Mutations in a nanobody designed against competence protein F

The target was competence protein F from Oxalobacteraceae: MLARMPSCCALCGRSGKQVICDGCSGHYFSGRPPRCIQCANRLPRLDGDNPALCGNCLKQARAFDATIVACDYTAPADRLVLALKFGGQLALAPAFAQMLFAASRIGVHPGQQPDLPDILTAVPLSAQRLQQRGFNQALEIARPLARLLGLGLQHGLLLRQRDTLPQSLAPDLEQRRRNLRQAFIVPPAAMMQIRGRHIGVVDDVMTTGETLHALAQTLRRHGASRITNFVFARTP

The starting nanobody, numbered sequentially along its chain: QVQLQESGGGLVQPGGSLRLSCAASGTTLKDNALGWYRQAPGKERELVASILIFDMTSYAESVEGRFTISRDNVKNTLYLQMNSLKPEDTAMYYCRDWDTHSWGQGTQVTVSS

Backbone model:
Amino acid sequence: MLARMPSCCALCGRSGKQVICDGCSGHYFSGRPPRCIQCANRLPRLDGDNPALCGNCLKQARAFDATIVACDYTAPADRLVLALKFGGQLALAPAFAQMLFAASRIGVHPGQQPDLPDILTAVPLSAQRLQQRGFNQALEIARPLARLLGLGLQHGLLLRQRDTLPQSLAPDLEQRRRNLRQAFIVPPAAMMQIRGRHIGVVDDVMTTGETLHALAQTLRRHGASRITNFVFARTP
Amino acid sequence: QVQLQESGGGLVQPGGSLRLSCAASGTTLKDNALGWYRQAPGKERELVASILIFDMTSYAESVEGRFTISRDNVKNTLYLQMNSLKPEDTAMYYCRDWDTHSWGQGTQVTVSS
């Protein structure tokens, strides 16, 4: 019983039976701001036709084509992500998947075929990080998401080489991009599953998008035709 | 073998209330992503309300504040409480279980003066 029970809402602390109370669910997770098709950053909502892409995506091409997010990475969603990653609350992963599924259905009628991937994969952790954490949170989200979407899941589509140390050298984005270009490899057994396919890539949080861009570049080098990210939360 | 059976539809006056039920067999509804759709004559089926794991709910703008989705895990039944009904709510209502990819057969709601 993921529910902890009879204690309190994981987000606001209010007493109740639900893990996430109705107030928090409606307040933080049911709103739908307009978002950039490519990176899912929020767009200003004004009357008239909104642009499909944010200014950064218009100026700088990304290797992925689209990103779907459930919410912004702000309170209270940031606490849920930390609870999954470091608190080991794996039962949050189905909830994240269901919220992503709901977000992917926005604007799609039941009789229409959305532009779904052919196959899902999760952003891999390095072997060192997986040993430390004991699970890959992106994969735990991807499993129920694949089931909800009716897609196959190939978690071994990419491998992540040893992570560089987590260096908070935030100003040097170009150096970070160079390091990331070599971070992912496709094992030979997976290469045919990528060629010509629309690949869905699942992660828990997107910040600058550089990790997802590097991963997408690797998929493109192996012939992926289209890449859609499914990310629970994105920093504004 | 999953079966979803709606009931509770009918003819009602504007401003009235109905409660729809969707009884499930061959699956348990606990922790599944569930929803109610409706289809008015000549229109496409639209999502009206959804309930996700941990009972996180969301509603179409046209029904917000008037409809309430809920489930009873003991009875294995999904509900839609519909209050303040309007003629535009007239439709065939279907329950949906996204985890099993199952639809119910539908129950008709008609709101007319």

Every structure and binding outcome described here was computed, and none was measured.

1. The first mutant had tyrosine in place of Ile53 in CDR2 and valine in place of Trp98 in CDR3. Ile53 had rested against target Pro94, Ala95 and Gln98, with a backbone hydrogen bond to the last, while Trp98 had covered target Phe101. The pair was predicted to diminish binding greatly relative to the start. No reliable binding position emerged. Tyrosine may have been too bulky, or valine too small to replace an aromatic ring.

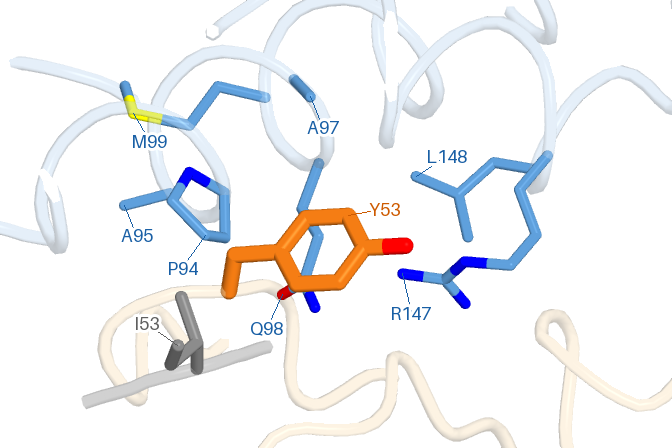
Tyrosine (orange) in place of Ile53 (gray), overlaid on the earlier pose, with target residues including Pro94, Ala95 and Gln98 in blue. These views use one predicted model apiece and draw its polar contacts as dashes; the text goes by what most predictions agree on, which may be fewer bonds.

2. Methionine went in place of Ser58, a CDR2 residue without a steady partner, and asparagine in place of Asp99, which had formed a salt bridge from CDR3 to target Arg147. Predicted binding diminished sharply compared with the start. The mutant could not be placed with confidence, plausibly because neutral asparagine gave up the attraction to the positive arginine.

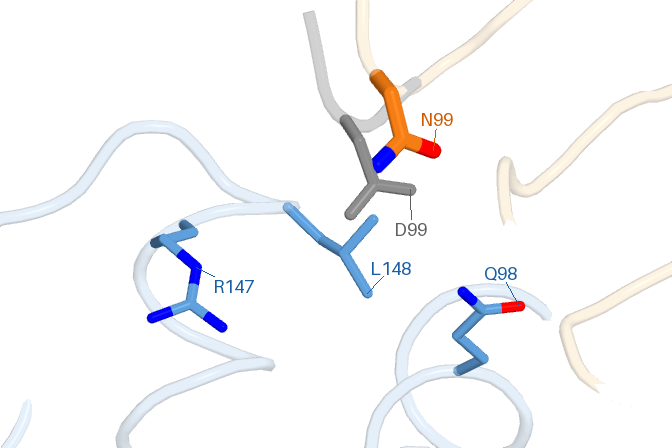
Asparagine in place of Asp99, beside target Gln98, Arg147 and Leu148.

3. This mutant carried glycine in place of Lys30, leucine in place of Met56 and glutamate in place of Asp99. Lys30 in CDR1 had made no lasting contact, Met56 in CDR2 had touched target Ile20, Ser25 and Met99, and Asp99 had paired with target Arg147. Together they were predicted to diminish binding severely. The complex was poorly defined. Branched leucine may have fitted less well than flexible methionine, or glycine may have loosened CDR1.

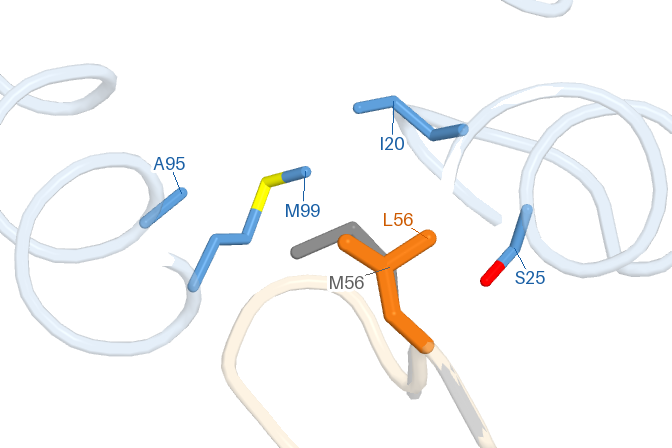
Leucine in place of Met56, overlaid on the earlier pose, near target Ile20, Ser25 and Met99.

4. Serine was put in place of Asn32, phenylalanine in place of Asp55 and glutamine in place of His101. Asn32 had grazed target Gln98, Asp55 had brushed target Gln18 and Asp22, and His101 in CDR3 had hydrogen-bonded to the backbone of target Arg147. The combination was predicted to diminish binding, so the start remained the best design so far. Without a dependable pose, the contacts could not explain the loss.

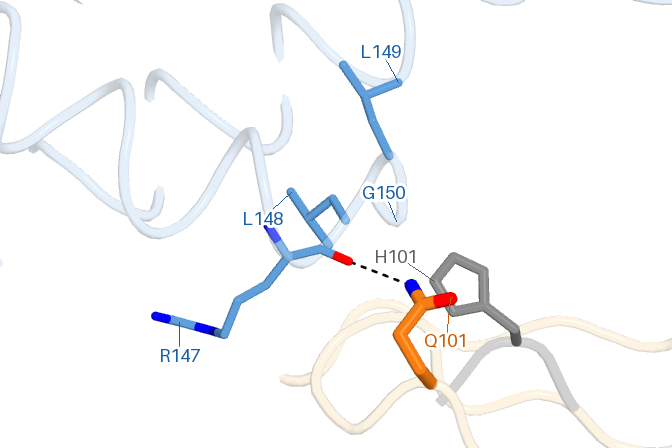
Glutamine in place of His101, alongside target Arg147 through Gly150.

5. CDR2 received valine in place of Ile53 and tyrosine in place of Phe54. Ile53 had lain against target Pro94, Ala95 and Gln98. Phe54 had nestled among target Val19, Ile20 and Ala95, its backbone hydrogen-bonded to target Gln18. Though conservative, these mutations were predicted to diminish binding greatly. No convincing arrangement was found. This largely nonpolar patch may have tolerated either the shorter side chain or the added hydroxyl poorly.

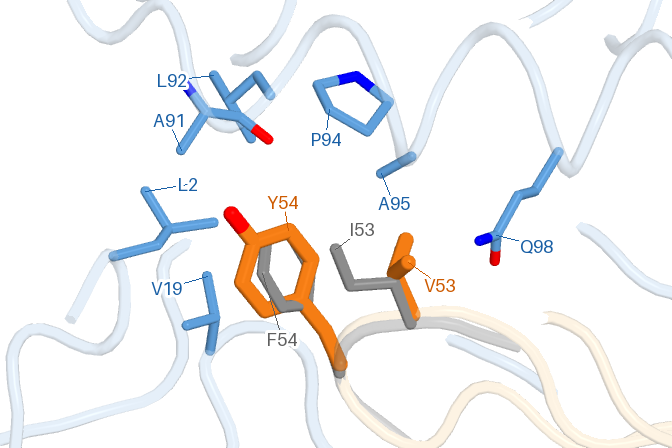
Tyrosine in place of Phe54 and valine in place of Ile53, overlaid on the earlier pose, near target Val19, Pro94 and Ala95.

6. The mutations were glutamine in place of Ser58, glutamate in place of Asp99 and glutamine in place of His101. Ser58 had lacked a steady contact, while Asp99 and His101 had engaged the side chain and backbone of target Arg147, respectively. This mutant was predicted to boost binding greatly and became the best design so far. Gln58 now met target Phe29 and Ile106, and binder Trp98 also reached Ile106. Glu99 traded the salt bridge for a hydrogen bond to target Gln98 and contact with target Leu148. Gln101 hydrogen-bonded to the target backbone at Arg147 and Leu148 and touched Gly150. Longer polar side chains at 58 and 99 probably reached more of the surface. No mutation could be credited alone, and Glu99 and Gln101 had each appeared in a losing combination.

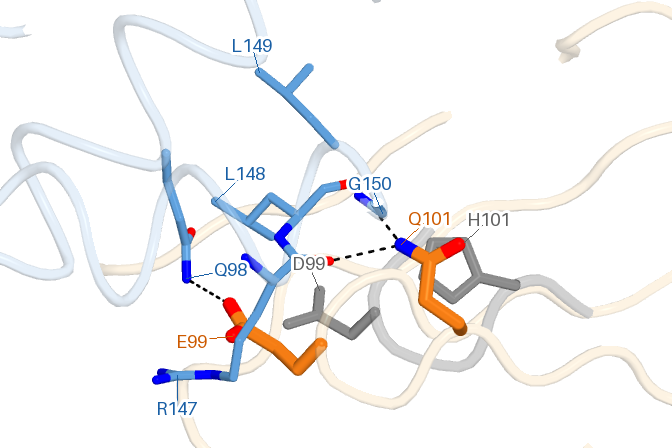
Glutamine in place of His101 and glutamate in place of Asp99, with target Gln98, Arg147, Leu148 and Gly150.

7. With Gln58, Glu99 and Gln101 carried forward, leucine went in place of both Asp31 and Asp55. The backbone of Asp31 in CDR1 had hydrogen-bonded to target Gln98, whereas Asp55 had no regular partner. Binding was predicted to diminish steeply. Neither leucine found a steady contact, and the nanobody shifted. Binder Ala33 moved from target Gln98 to Phe101, and Ile53 lost its hydrogen bond to target Gln98 and its contact with target Ala95. New contacts from binder Asn32 to target Gln98 and binder Leu47 to target Pro110 apparently did not compensate.

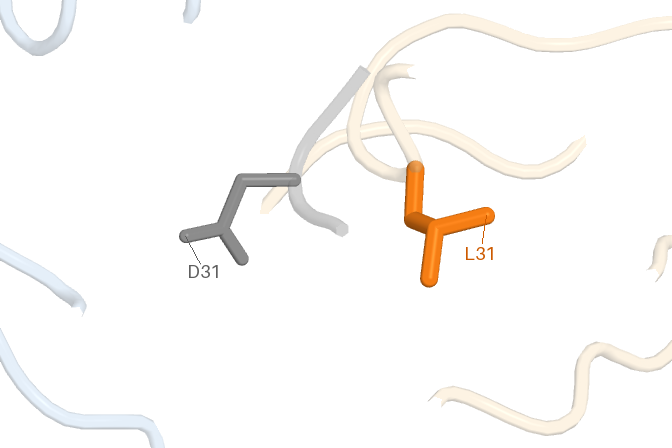
Leucine in place of Asp31, with the old binder overlaid on the new pose and no target residue near enough to draw.

8. Glycine was introduced in place of both Ser50 and Leu52 in CDR2, with arginine in place of Glu99. On the target, Ser50 had touched Ile106, Leu52 had met Phe29 and Gln98, and Glu99 had engaged Gln98 and Leu148. The prediction was for greatly diminished binding. The pose was uncertain. The glycines probably removed useful packing, and arginine may have been repelled by target Arg147.

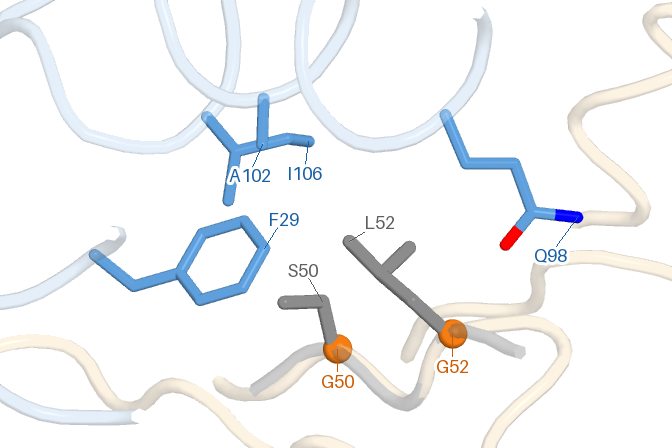
Glycines in place of Leu52 and Ser50, overlaid on the earlier pose, near target Phe29, Gln98 and Ile106.

9. This mutant combined phenylalanine in place of Asp55, which had no stable contact, with leucine in place of Met56, which had leaned on target Ile20 and Phe29. It was predicted to diminish binding by a wide margin. No trustworthy complex resulted. Both mutations had appeared in earlier losses, so either an exposed aromatic ring or a poorly fitting leucine could have been responsible.

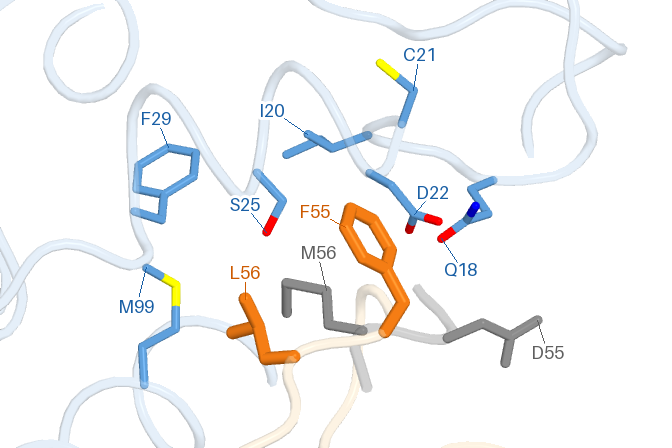
Leucine in place of Met56 and phenylalanine in place of Asp55, near target Ile20, Asp22 and Phe29.

10. Asparagine went in place of Asp31 and isoleucine in place of Leu52. Asp31 had bonded through its backbone to target Gln98, and Leu52 had contacted target Phe29 and Gln98. The pair was predicted to boost binding, making this the best design so far. Asn31 kept the backbone bond, and Ile52 settled against target Gln98 and Met99. In the framework, Tyr37 gained a hydrogen bond to the backbone of target Gly107 and contact with target Pro110, while Glu44 reached target Gln112. Binder Gln58 and Trp98 let go of target Ile106. Isoleucine's different branching, the removal of a charge, or both may have seated the framework better.

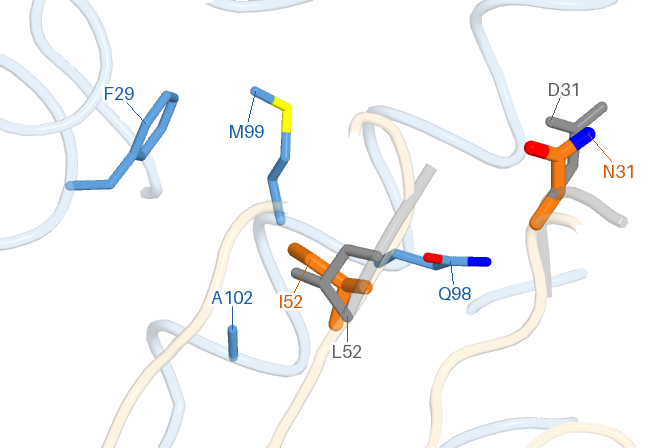
Isoleucine in place of Leu52 and asparagine in place of Asp31, with target Phe29, Gln98 and Met99.

11. With Asn31 and Ile52 retained, the mutant had asparagine in place of Asp55, phenylalanine in place of Gln58 and histidine in place of Gln101. Asp55 had no steady partner, Gln58 had only skimmed target Phe29, Arg32 and Ala102, and Gln101 had bonded to the target backbone at Arg147 and Leu148. Predicted binding diminished greatly. In a shifted pose, Asn55 hydrogen-bonded to target Asp22, Phe58 pressed against target Arg32 and Ala102, and the Phe54 backbone bonded to target Ser25. However, His101 held only Arg147, and the framework contacts gained in mutant 10 vanished. Those losses seemingly outweighed the additions in CDR2.

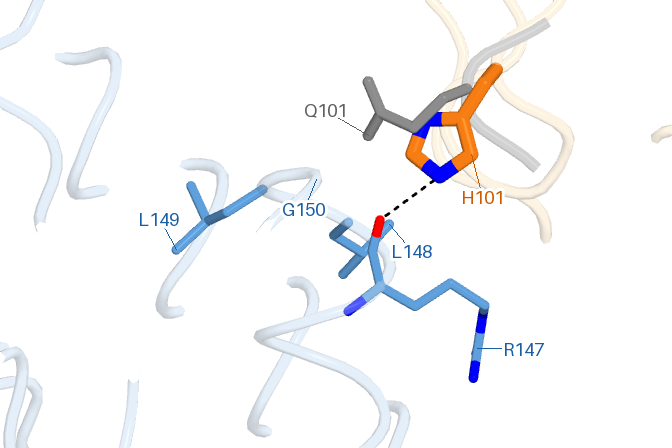
Histidine in place of Gln101, alongside target Arg147 through Gly150.

12. Leucine stood in place of both Asn31 and Ile52, and tyrosine in place of Gln101. Asn31 had bonded to target Gln98, Ile52 had touched target Gln98 and Met99, and Gln101 had held the target backbone at Arg147 and Leu148. These mutations were predicted to diminish binding severely. The nanobody's position was unresolved. Leu31 had previously lacked the Gln98 bond, and tyrosine probably could not reproduce the bonding geometry of glutamine's amide.

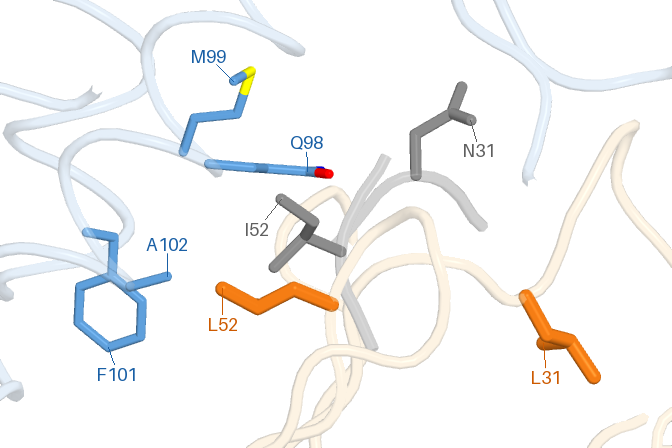
Leucines in place of Ile52 and Asn31, near target Gln98, Met99, Phe101 and Ala102.

13. The mutant had leucine in place of both Ile53 and Phe54, and lysine in place of Glu99. Ile53 had engaged target Ala95 and Gln98, and Phe54 target Val19, Ile20 and Ala95. In the best design so far, Glu99 had formed a salt bridge with target Arg147 besides contacting Gln98 and Leu148. Binding was predicted to diminish drastically. No pose was credible. Charge reversal beside the arginine was a likely cause, though reshaped CDR2 packing could also have contributed.

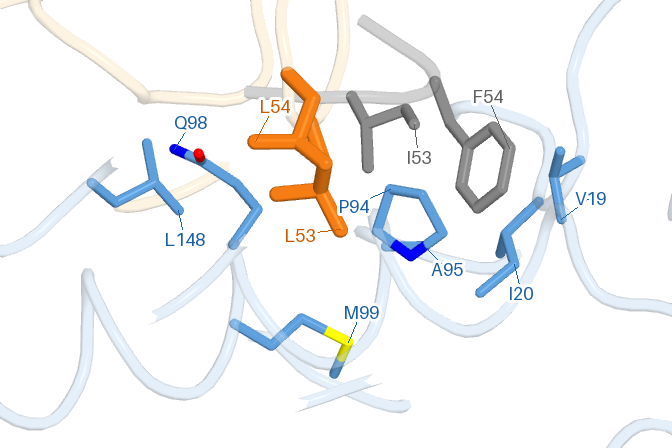
Leucines in place of Ile53 and Phe54, near target Val19, Ile20, Ala95 and Gln98.

14. Valine was tried in place of Ala33 in CDR1, with leucine in place of Ile53. Both old residues had lain against target Gln98, and Ile53 also against target Ala95. The pair greatly diminished predicted binding. No reliable contacts could be assigned, but the fit around Gln98 may have been too snug for added bulk or different branching.

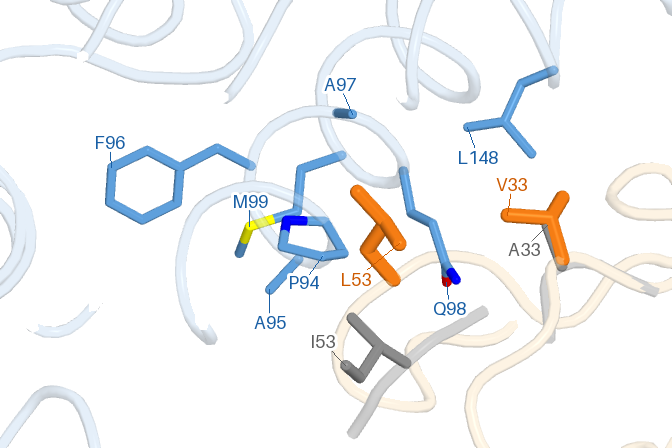
Leucine in place of Ile53 and valine in place of Ala33, overlaid on the earlier pose, near target Ala95 and Gln98.

15. Serine went in place of Asn32, which had lightly brushed target Gln98, and leucine in place of Ile52, which had rested on target Gln98 and Met99. The mutant was predicted to diminish binding sharply. Ser32 kept the faint contact, but Leu52 met target Ala102 instead, and binder Glu44 lost target Gln112. This suggested that isoleucine suited the site better. Leucine had served in mutant 6, however, so serine may have shared the blame.

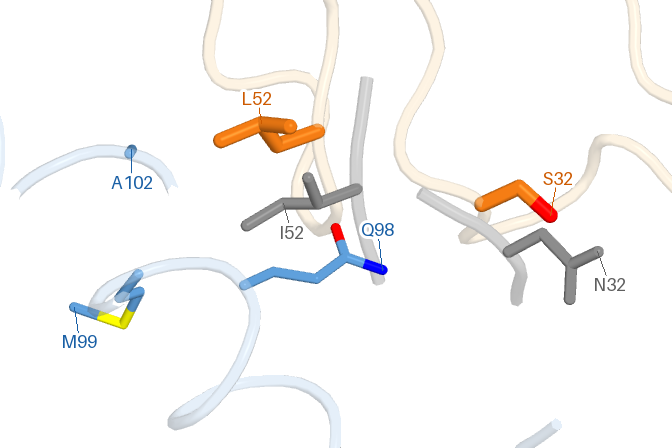
Leucine in place of Ile52 and serine in place of Asn32, with target Gln98, Met99 and Ala102.

16. CDR2 took leucine in place of both Ile52 and Met56, and isoleucine in place of Gln58. On the target, Ile52 had contacted Gln98 and Met99, Met56 had spanned Ile20, Phe29 and Met99, and Gln58 had grazed Phe29, Arg32 and Ala102. Computed binding diminished greatly. The complex remained ill defined. As with the other Leu56 mutants, losing methionine's unbranched reach was a plausible but unproven cause.

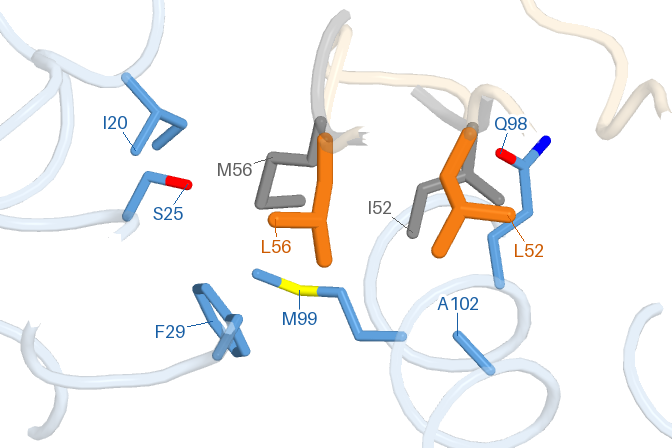
Leucines in place of Ile52 and Met56, overlaid on the earlier pose, near target Ile20, Phe29, Gln98 and Met99.

The best design overall was mutant 10, which differed from the start by Asn31, Ile52, Gln58, Glu99 and Gln101. Together these were predicted to boost binding greatly, with a confidently modelled interface.

Its sequence: QVQLQESGGGLVQPGGSLRLSCAASGTTLKNNALGWYRQAPGKERELVASIIIFDMTQYAESVEGRFTISRDNVKNTLYLQMNSLKPEDTAMYYCRDWETQSWGQGTQVTVSS

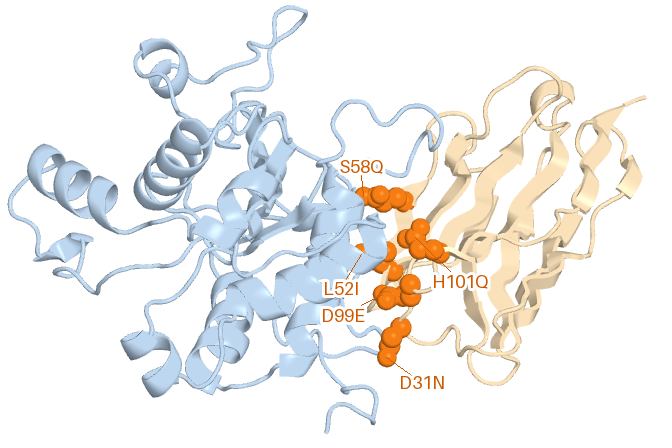
The final complex, with the target pale blue, the binder pale orange and side chains that differ from the start as orange spheres.

The predictions favored a binder that closely surrounded target Gln98, with backbone hydrogen bonds from Asn31 and Ile53, packing from small Ala33 and branched Ile52 and Ile53, and a hydrogen bond from Glu99. Nearby, aromatic Phe54 and flexible Met56 covered the target's nonpolar Val19, Ile20, Phe29, Ala95 and Met99, while binder Trp98 lay against target Phe101. Facing target Arg147 and Leu148, the preferred combination was an acidic side chain at binder position 99 and a backbone-bonding amide at 101, accompanied by glutamine at 58. Framework residues Tyr37, Glu44, Arg45 and Leu47 completed the interface along the target loop from Gly107 to Gln112.

The predictions disfavored mutants with a neutral or positive residue at binder position 99, leucine at 31 or 56, glycines at 50 and 52, or replacements for Ala33, Ile53, Phe54 or Trp98. Mutants altering Asn32 or Asp55 also fared poorly, although those residues made little contact. Because mutations always came in groups, each of these preferences remained an inference from combinations.